# Tuning an antibody Fv against ribosomal protein bS18

The target is bS18, a protein of the small ribosomal subunit, from a Phycisphaerae bacterium.

Target sequence: MESVKTAPRKKTAAKRWQQQVCRFCRDKTEAVDYKDLASLHKLVTAQGKMLSRKRSGCCAKHQRSARRALKRARFIGLMPFVA

Starting Fv: VH: EVQLQQSGPELVKPGASVKMSCKASGYTFTAWNMHWVKQKPGQGLEWIGYIQPYEDSTKYNEKFKGKATLTSDKSSSTAYMELSSLTSEDSAVYYCARNGGLQYWGQGTLVTVSA VL: DIVMTQSPATLSVTPGDRVSLSCRASQSVSNLLHWYRQKSHESPRLLIKYANQRESGIPSRFSGSGSGSDFTLSINSVEPEDVGVYYCQNLGNEVLTFGSGTKLEIK

The predicted pose of the binder on its target:
Amino acid sequence: MESVKTAPRKKTAAKRWQQQVCRFCRDKTEAVDYKDLASLHKLVTAQGKMLSRKRSGCCAKHQRSARRALKRARFIGLMPFVA
Amino acid sequence: EVQLQQSGPELVKPGASVKMSCKASGYTFTAWNMHWVKQKPGQGLEWIGYIQPYEDSTKYNEKFKGKATLTSDKSSSTAYMELSSLTSEDSAVYYCARNGGLQYWGQGTLVTVSA
Amino acid sequence: DIVMTQSPATLSVTPGDRVSLSCRASQSVSNLLHWYRQKSHESPRLLIKYANQRESGIPSRFSGSGSGSDFTLSINSVEPEDVGVYYCQNLGNEVLTFGSGTKLEIK
Repeated sequence: MESVKTAPRKKTAAKRWQQQVCRFCRDKTEAVDYKDLASLHKLVTAQGKMLSRKRSGCCAKHQRSARRALKRARFIGLMPFVA
Repeated sequence: EVQLQQSGPELVKPGASVKMSCKASGYTFTAWNMHWVKQKPGQGLEWIGYIQPYEDSTKYNEKFKGKATLTSDKSSSTAYMELSSLTSEDSAVYYCARNGGLQYWGQGTLVTVSA
Repeated sequence: DIVMTQSPATLSVTPGDRVSLSCRASQSVSNLLHWYRQKSHESPRLLIKYANQRESGIPSRFSGSGSGSDFTLSINSVEPEDVGVYYCQNLGNEVLTFGSGTKLEIK
């Protein structure tokens, strides 16, 4: 019979959701770190505009956290604003 | 290379206003905050505020609200500061500087308020 | 506003001396603190960013340390060209503040 290799173990709803969408949930990130420039660069366009949730793939919580982190990074000079 | 060229010295009377400029070159003007800093003769540095030229948003040190007005012109890559209701306490050198880490500074604009 | 307190106000040294300049914040700024030097009749120049990162072009004799509320700028062998006023700057909130400065002089 077609056996599903990934027979589910007890997972919290958060773990299963992480595997499908949000990289920060998957990595168990509480808040997006404004100093993590590699992560922030993945969340902006070439012109520096922040991606929508649809394009970023973030959950609502982490999108808000990322927006706050990006705002701080721009203020202190780690990231540019929109060109 | 990044350069910030400020307008020349100003001699003004009490009660007047003065508007000074900071012309930026060598980088994308809209991508970075432009800060303004006051230095009275023989004294330290005091942050006035910044403008973000892409959206013309500003943030002011509370001490300078009502005294300083920050604007910019994207087409000429120039930031401006206007000081109103001048008194002798406004006599100082005023710098523009790019970024929160103020890596690039203009040469300063001397304002002298004299009766 | 976060108050930045620098000490000493004036430091007179002999070339070759090792010196330390203190900057204390009235509340934590994490590592969000910059150091500047201003020579006579010049604009300030960024030396150290984010407490301990030397800016490009700054000699290795300059170093920064500290975090939270207590910060130190060190010059391990002062040269005559280092004369000037040194300022620390808070970046830890939306209101940037500078310290009062430390004047470095050669005896």

The site on bS18 combines helical residues R72, F75 and I76 with two loop segments, Y34–K35 and G77–A83. Antibody residues carry a VH or VL label, and unlabelled residues belong to the target. Numbering runs sequentially along each chain and follows no antibody scheme.

At the start, VH lies along G77–A83, VL meets Y34, I76 and L78, and both chains contact F75. This design serves as the current lead until a variant improves on it. All structures and binding effects here, however plausible, are computed rather than measured.

## VH T30N + VH N99T + VL L32Q + VL E94I

VL L32 rests against Y34. The other three make only glancing contact: VH T30 with F81–A83, VH N99 with G77, and VL E94 with F75. Predicted affinity falls sharply, and the variant cannot be placed reliably. A polar glutamine beside the Y34 ring may be costly, but any of the four substitutions could contribute.

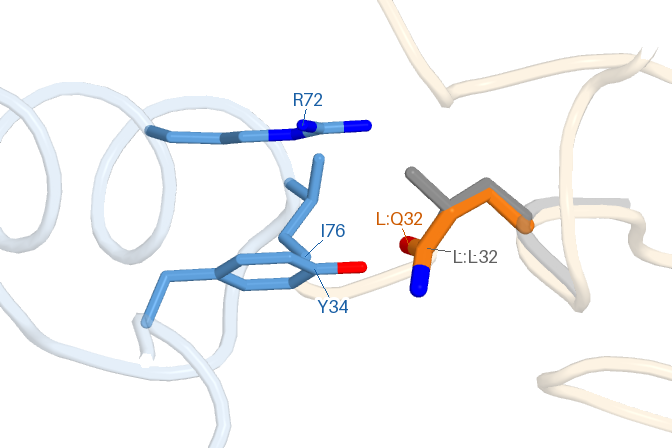
VL L32Q is laid onto the earlier pose near Y34, R72 and I76, with the old side chain gray, the new one orange and target residues blue. Only one of the repeated predictions is pictured each time, with dashes for its possible hydrogen bonds; the description keeps to bonds found in a majority of the models.

## VL L32Y

Here the leucine against Y34 changes alone, to a larger aromatic residue. The modelled interaction gets weaker, and no dependable pose emerges. The space may suit a compact aliphatic side chain better than a rigid ring.

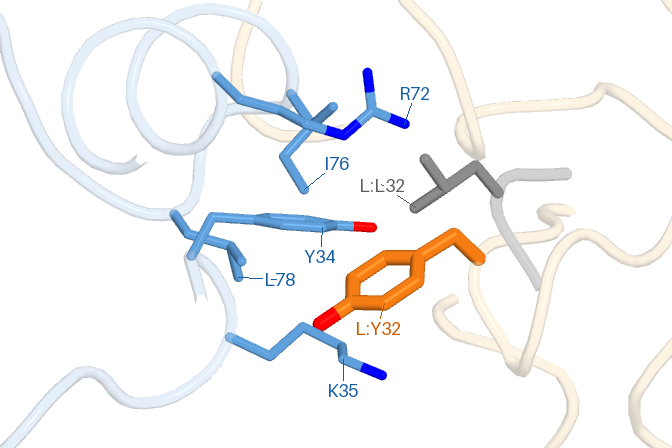
VL L32Y is shown with Y34, K35, R72, I76 and L78.

## VH Q52H + VL N31M + VL L91I + VL G92T

VH Q52 lies against F81, while VL N31 grazes Y34, VL L91 grazes F75 and I76, and VL G92 just reaches R72. By the model, this variant is much less likely to bind. Its placement is uncertain, so contacts cannot explain the loss.

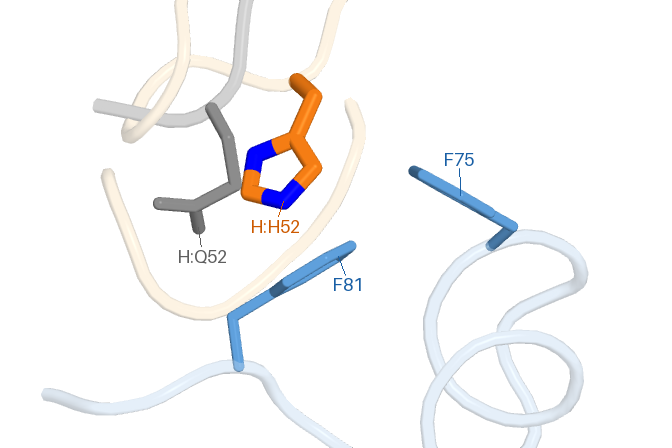
VH Q52H is shown with F75 and F81.

## VH G101V

VH G101, in CDR-H3, brushes I76. Valine is predicted to weaken binding. It makes no closer contact with I76, although VL E94 now settles against F75. The loop may need glycine's backbone freedom more than extra hydrophobic surface.

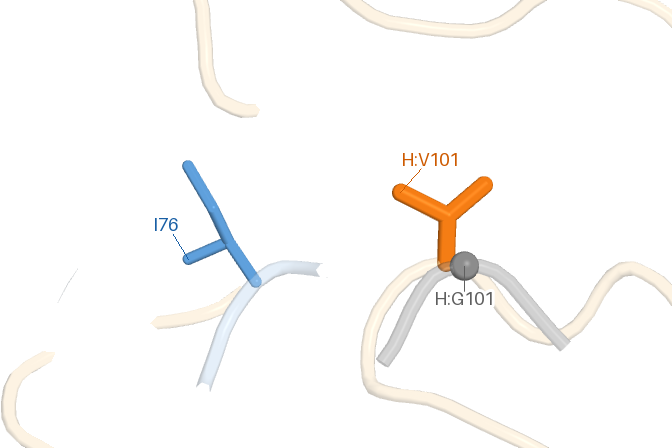
VH G101V is shown beside I76.

## VH A31G + VL N93T + VL E94T

VH A31 shares a backbone hydrogen bond with F81, and both VL residues skim F75. Predicted affinity is lower. The hydrogen bond survives and VL T94 sits more snugly against F75, so the contacts offer no clear cause. Glycine might loosen CDR-H1, but its effect is not isolated.

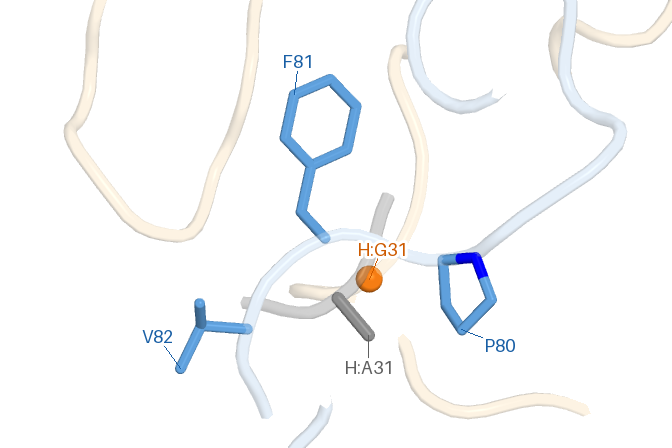
VH A31G is shown with P80, F81 and V82.

## VH Y50T + VH Y54D + VH G100S + VL L91W

VH Y50 contacts F75 and VH Y54 contacts V82. More lightly, VH G100 meets I76 and G77, and VL L91 meets F75 and I76. Predicted affinity is about the same, so the starting design remains the current lead.

VH S100 now fits against I76–L78 with a backbone hydrogen bond to G77, VL W91 presses on I76, and VH T50 retains F75. VH N33 and VH K59 gain contact with F75, and VL L32 with K35. However, VH D54 lets go of V82, VH T28 of A83 and VL L96 of F75, while VL Y50 loses its hydrogen bond to I76. Gains and losses appear to cancel.

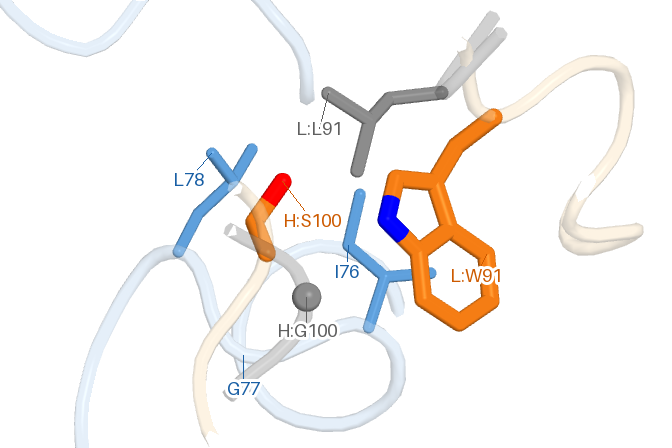
VH G100S + VL L91W are shown with I76, G77 and L78, with the old binder laid onto the new pose.

## VL S30D

VL S30, in CDR-L1, has no consistent target contact. With aspartate, predicted affinity rises, and this variant becomes the current lead. VL D30 forms a hydrogen bond with Y34 and a salt bridge with K35. The carboxylate probably helps by giving an idle position both a hydrogen-bond partner and a complementary charge.

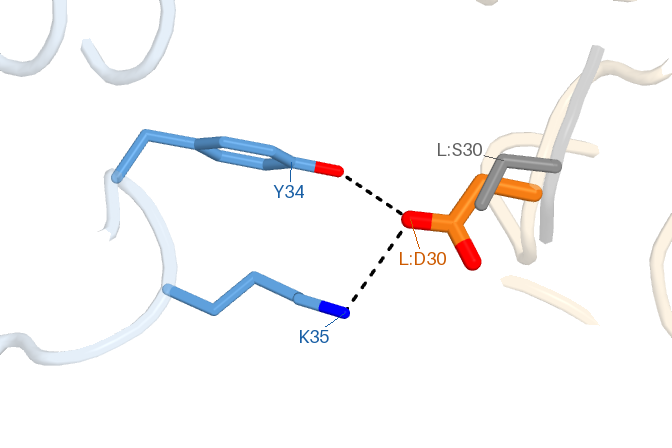
VL S30D is shown with Y34 and K35.

## VH Y50I + VH Y54R + VL L32A + VL L91F

All four residues provide packing in the current lead: VH Y50 against F75, VH Y54 against V82, VL L32 against Y34 and I76, and VL L91 against I76. The modelled interaction gets far weaker, with no trustworthy pose. Disturbing several hydrophobic contacts together is a plausible cause, and alanine may leave a gap at VL position 32.

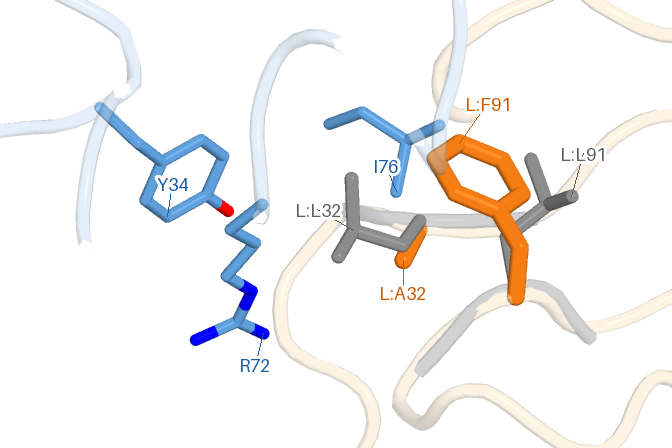
VL L91F + VL L32A are laid onto the earlier pose near Y34, R72 and I76.

## VL N93P

VL N93, in CDR-L3, sits at the edge of F75. Proline makes the Fv less likely to bind, by the model. It only grazes R72 and F75, and VH T30 loses a hydrogen bond to the V82 backbone. Proline's restricted backbone may shift how the whole Fv sits.

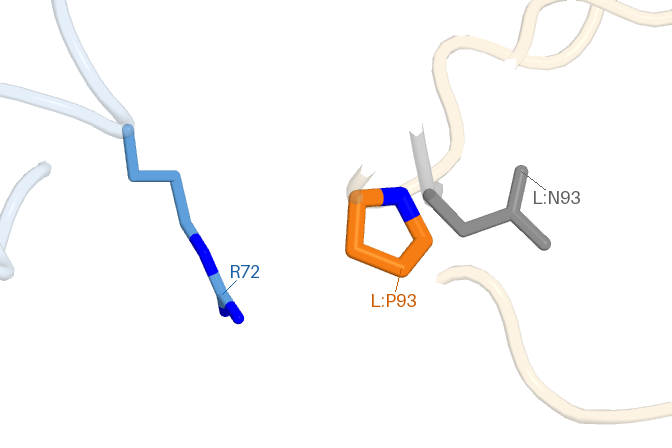
VL N93P is shown near R72.

## VL L33V + VL E94G + VL V95T

Of these, only VL E94 reaches the target, making faint contact with F75. The set is predicted to strengthen binding and passes into the current lead. VL G94 and VL T95 brush F75, while VL V33 has no lasting contact. These contacts do not explain the gain, which may come from loop shape.

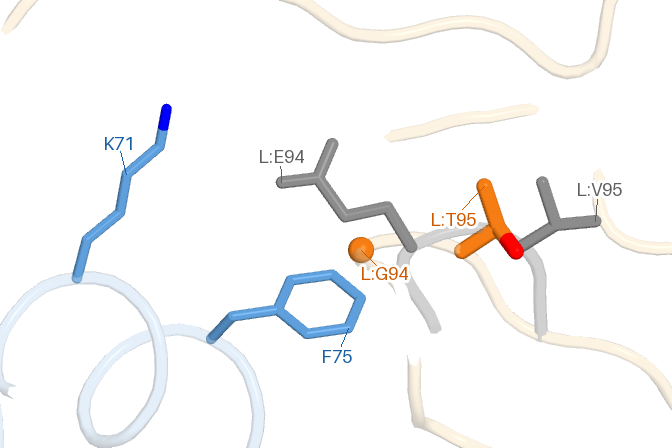
VL E94G + VL V95T are shown with K71 and F75.

## VH Q103W + VL N31Y + VL E55V + VL L96I

VL N31 skims Y34 and K35, VL L96 rests against F75, and the other two lack stable target contacts. Predicted affinity is higher, and all four substitutions are carried forward.

VL Y31 lies against K35, VL I96 keeps the F75 contact, and VH W103 and VL V55 remain unengaged. VH G101 gains a backbone hydrogen bond with G77, while VH N99 loses one to the R74 backbone. An aromatic ring against lysine could help, as could a shift in CDR-H3, but no single substitution can be credited.

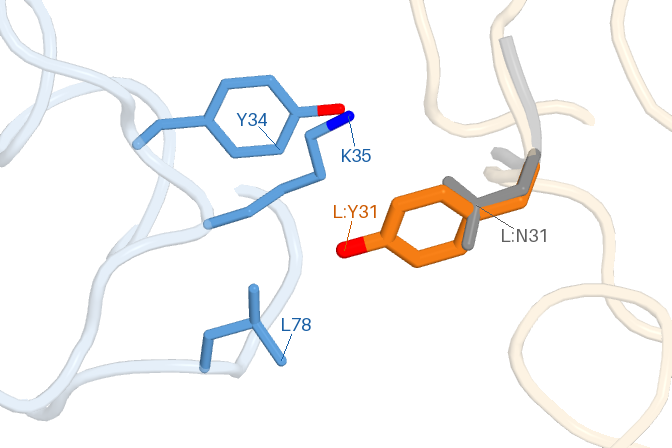
VL N31Y is shown with Y34, K35 and L78.

## VH Q52E

VH Q52 sits against F81, and glutamate adds a charge with little change in shape. Predicted affinity falls. The F81 contact persists, but VH T28 loses A83 and VH T30 loses its hydrogen bond to V82. A carboxylate is probably costly to bury beside this nonpolar ring.

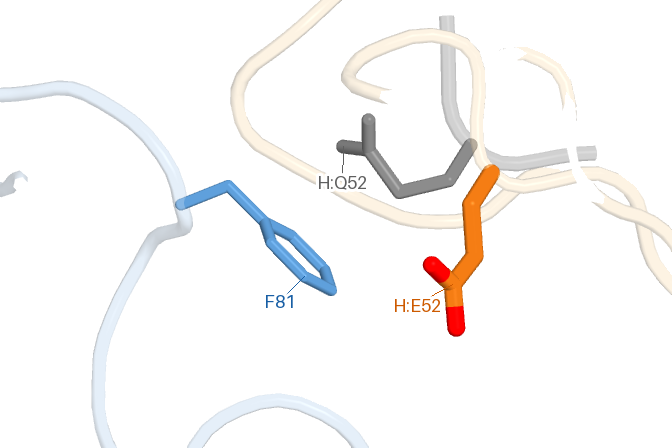
VH Q52E is shown beside F81.

## VL D30S + VL Y31D + VL G94E + VL I96L

VL D30 bonds with Y34 and K35, and VL Y31 leans on K35. F75 is met lightly by VL G94 and more fully by VL I96. This combination is predicted to weaken binding greatly.

VL D31 takes over the salt bridge, but VL S30 merely grazes K35, and the hydrogen bond to Y34 is gone. Both F75 contacts persist. Moving the charge by one position apparently fails to replace the earlier arrangement, though the CDR-L3 changes may also contribute.

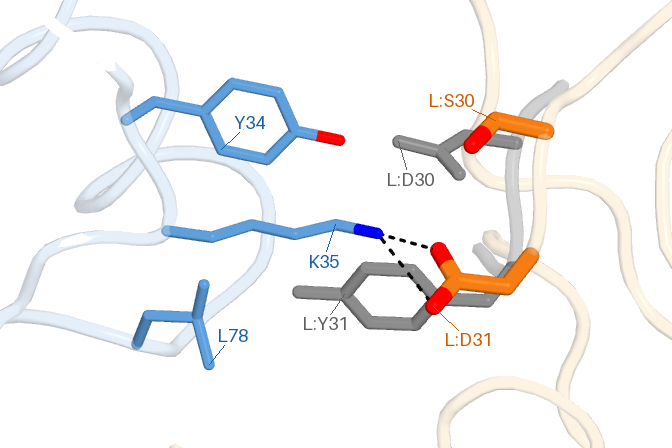
VL Y31D + VL D30S are shown with Y34, K35 and L78.

## VL T95Y

VL T95 makes marginal contact with F75. With tyrosine, predicted affinity is essentially unchanged, and the current lead keeps threonine. The ring also only skims F75, suggesting that this position has room for bulk but little use for it.

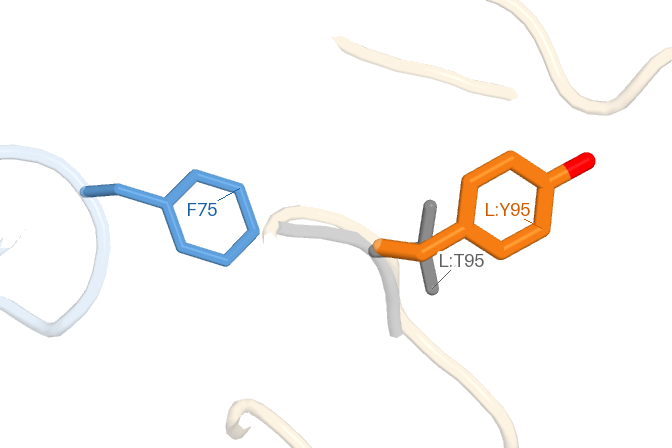
VL T95Y is shown beside F75.

## VL T95P

The same threonine at the edge of F75 becomes proline. The modelled interaction gets weaker. Proline has no steady contact, VL L91 comes away from I76, and the VL G92 backbone loses its hydrogen bond to R72. As at VL position 93, proline seems to impose an unsuitable loop shape.

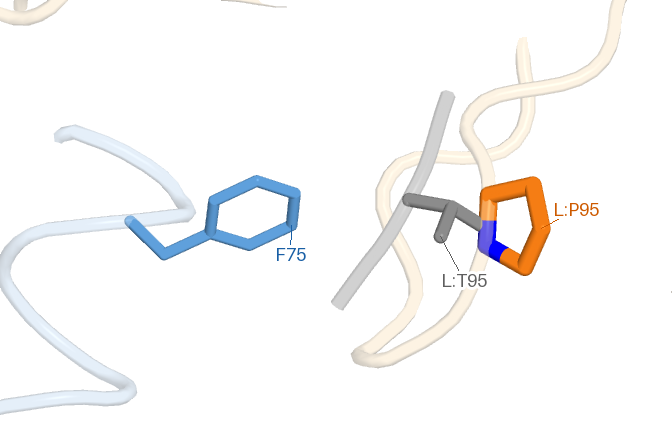
VL T95P is shown beside F75.

## VH S57D + VL Y31N + VL G94E

VH S57 has no regular target contact, VL Y31 lies against K35, and VL G94 brushes F75. Predicted affinity holds about level, and the current lead stays.

VH D57 remains unengaged, VL N31 grazes Y34, and VL E94 grazes K71 and F75. VH T28 loses its A83 contact and VH T30 its bond to V82. Unless the substitutions offset each other, neither VL Y31 nor VL G94 appears essential.

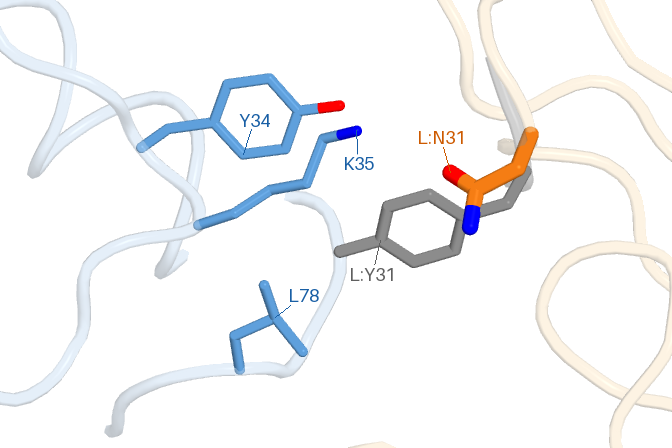
VL Y31N is shown with Y34, K35 and L78.

## The final design and what the target favors

The best design combines VH Q103W with VL S30D + N31Y + L33V + E55V + E94G + V95T + L96I. Its predicted affinity is far higher than that of the starting Fv, and its interface is modelled with moderate confidence.

Final Fv: VH: EVQLQQSGPELVKPGASVKMSCKASGYTFTAWNMHWVKQKPGQGLEWIGYIQPYEDSTKYNEKFKGKATLTSDKSSSTAYMELSSLTSEDSAVYYCARNGGLWYWGQGTLVTVSA VL: DIVMTQSPATLSVTPGDRVSLSCRASQSVDYLVHWYRQKSHESPRLLIKYANQRVSGIPSRFSGSGSGSDFTLSINSVEPEDVGVYYCQNLGNGTITFGSGTKLEIK

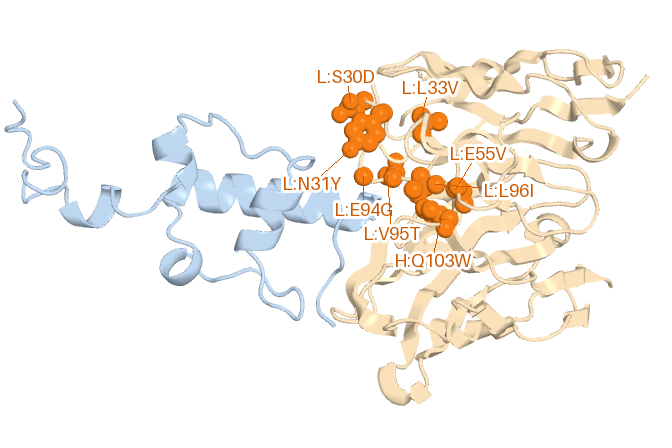
The final complex shows the target in pale blue and the Fv in pale orange, with substituted side chains as orange spheres.

The predictions favor aromatic and aliphatic cover for the target's hydrophobic stretch: VH Y50 and VL I96 on F75, VL L32 and VL L91 on I76, VL Y50 on L78, VH W32 on G77, M79 and P80, and VH Y54 on V82. Neutral amides, VH N33 and VH Q52, meet F81. Hydrogen bonds from VH T30, VH A31, VH N99, VH G101 and VL Y50 engage the target's backbone.

The clearest single predicted gain is aspartate at VL position 30, facing Y34 and K35. The predictions also favor keeping leucine at VL position 32 and glycine at VH position 101. They disfavor a negative charge at VH position 52 and proline at VL position 93 or 95.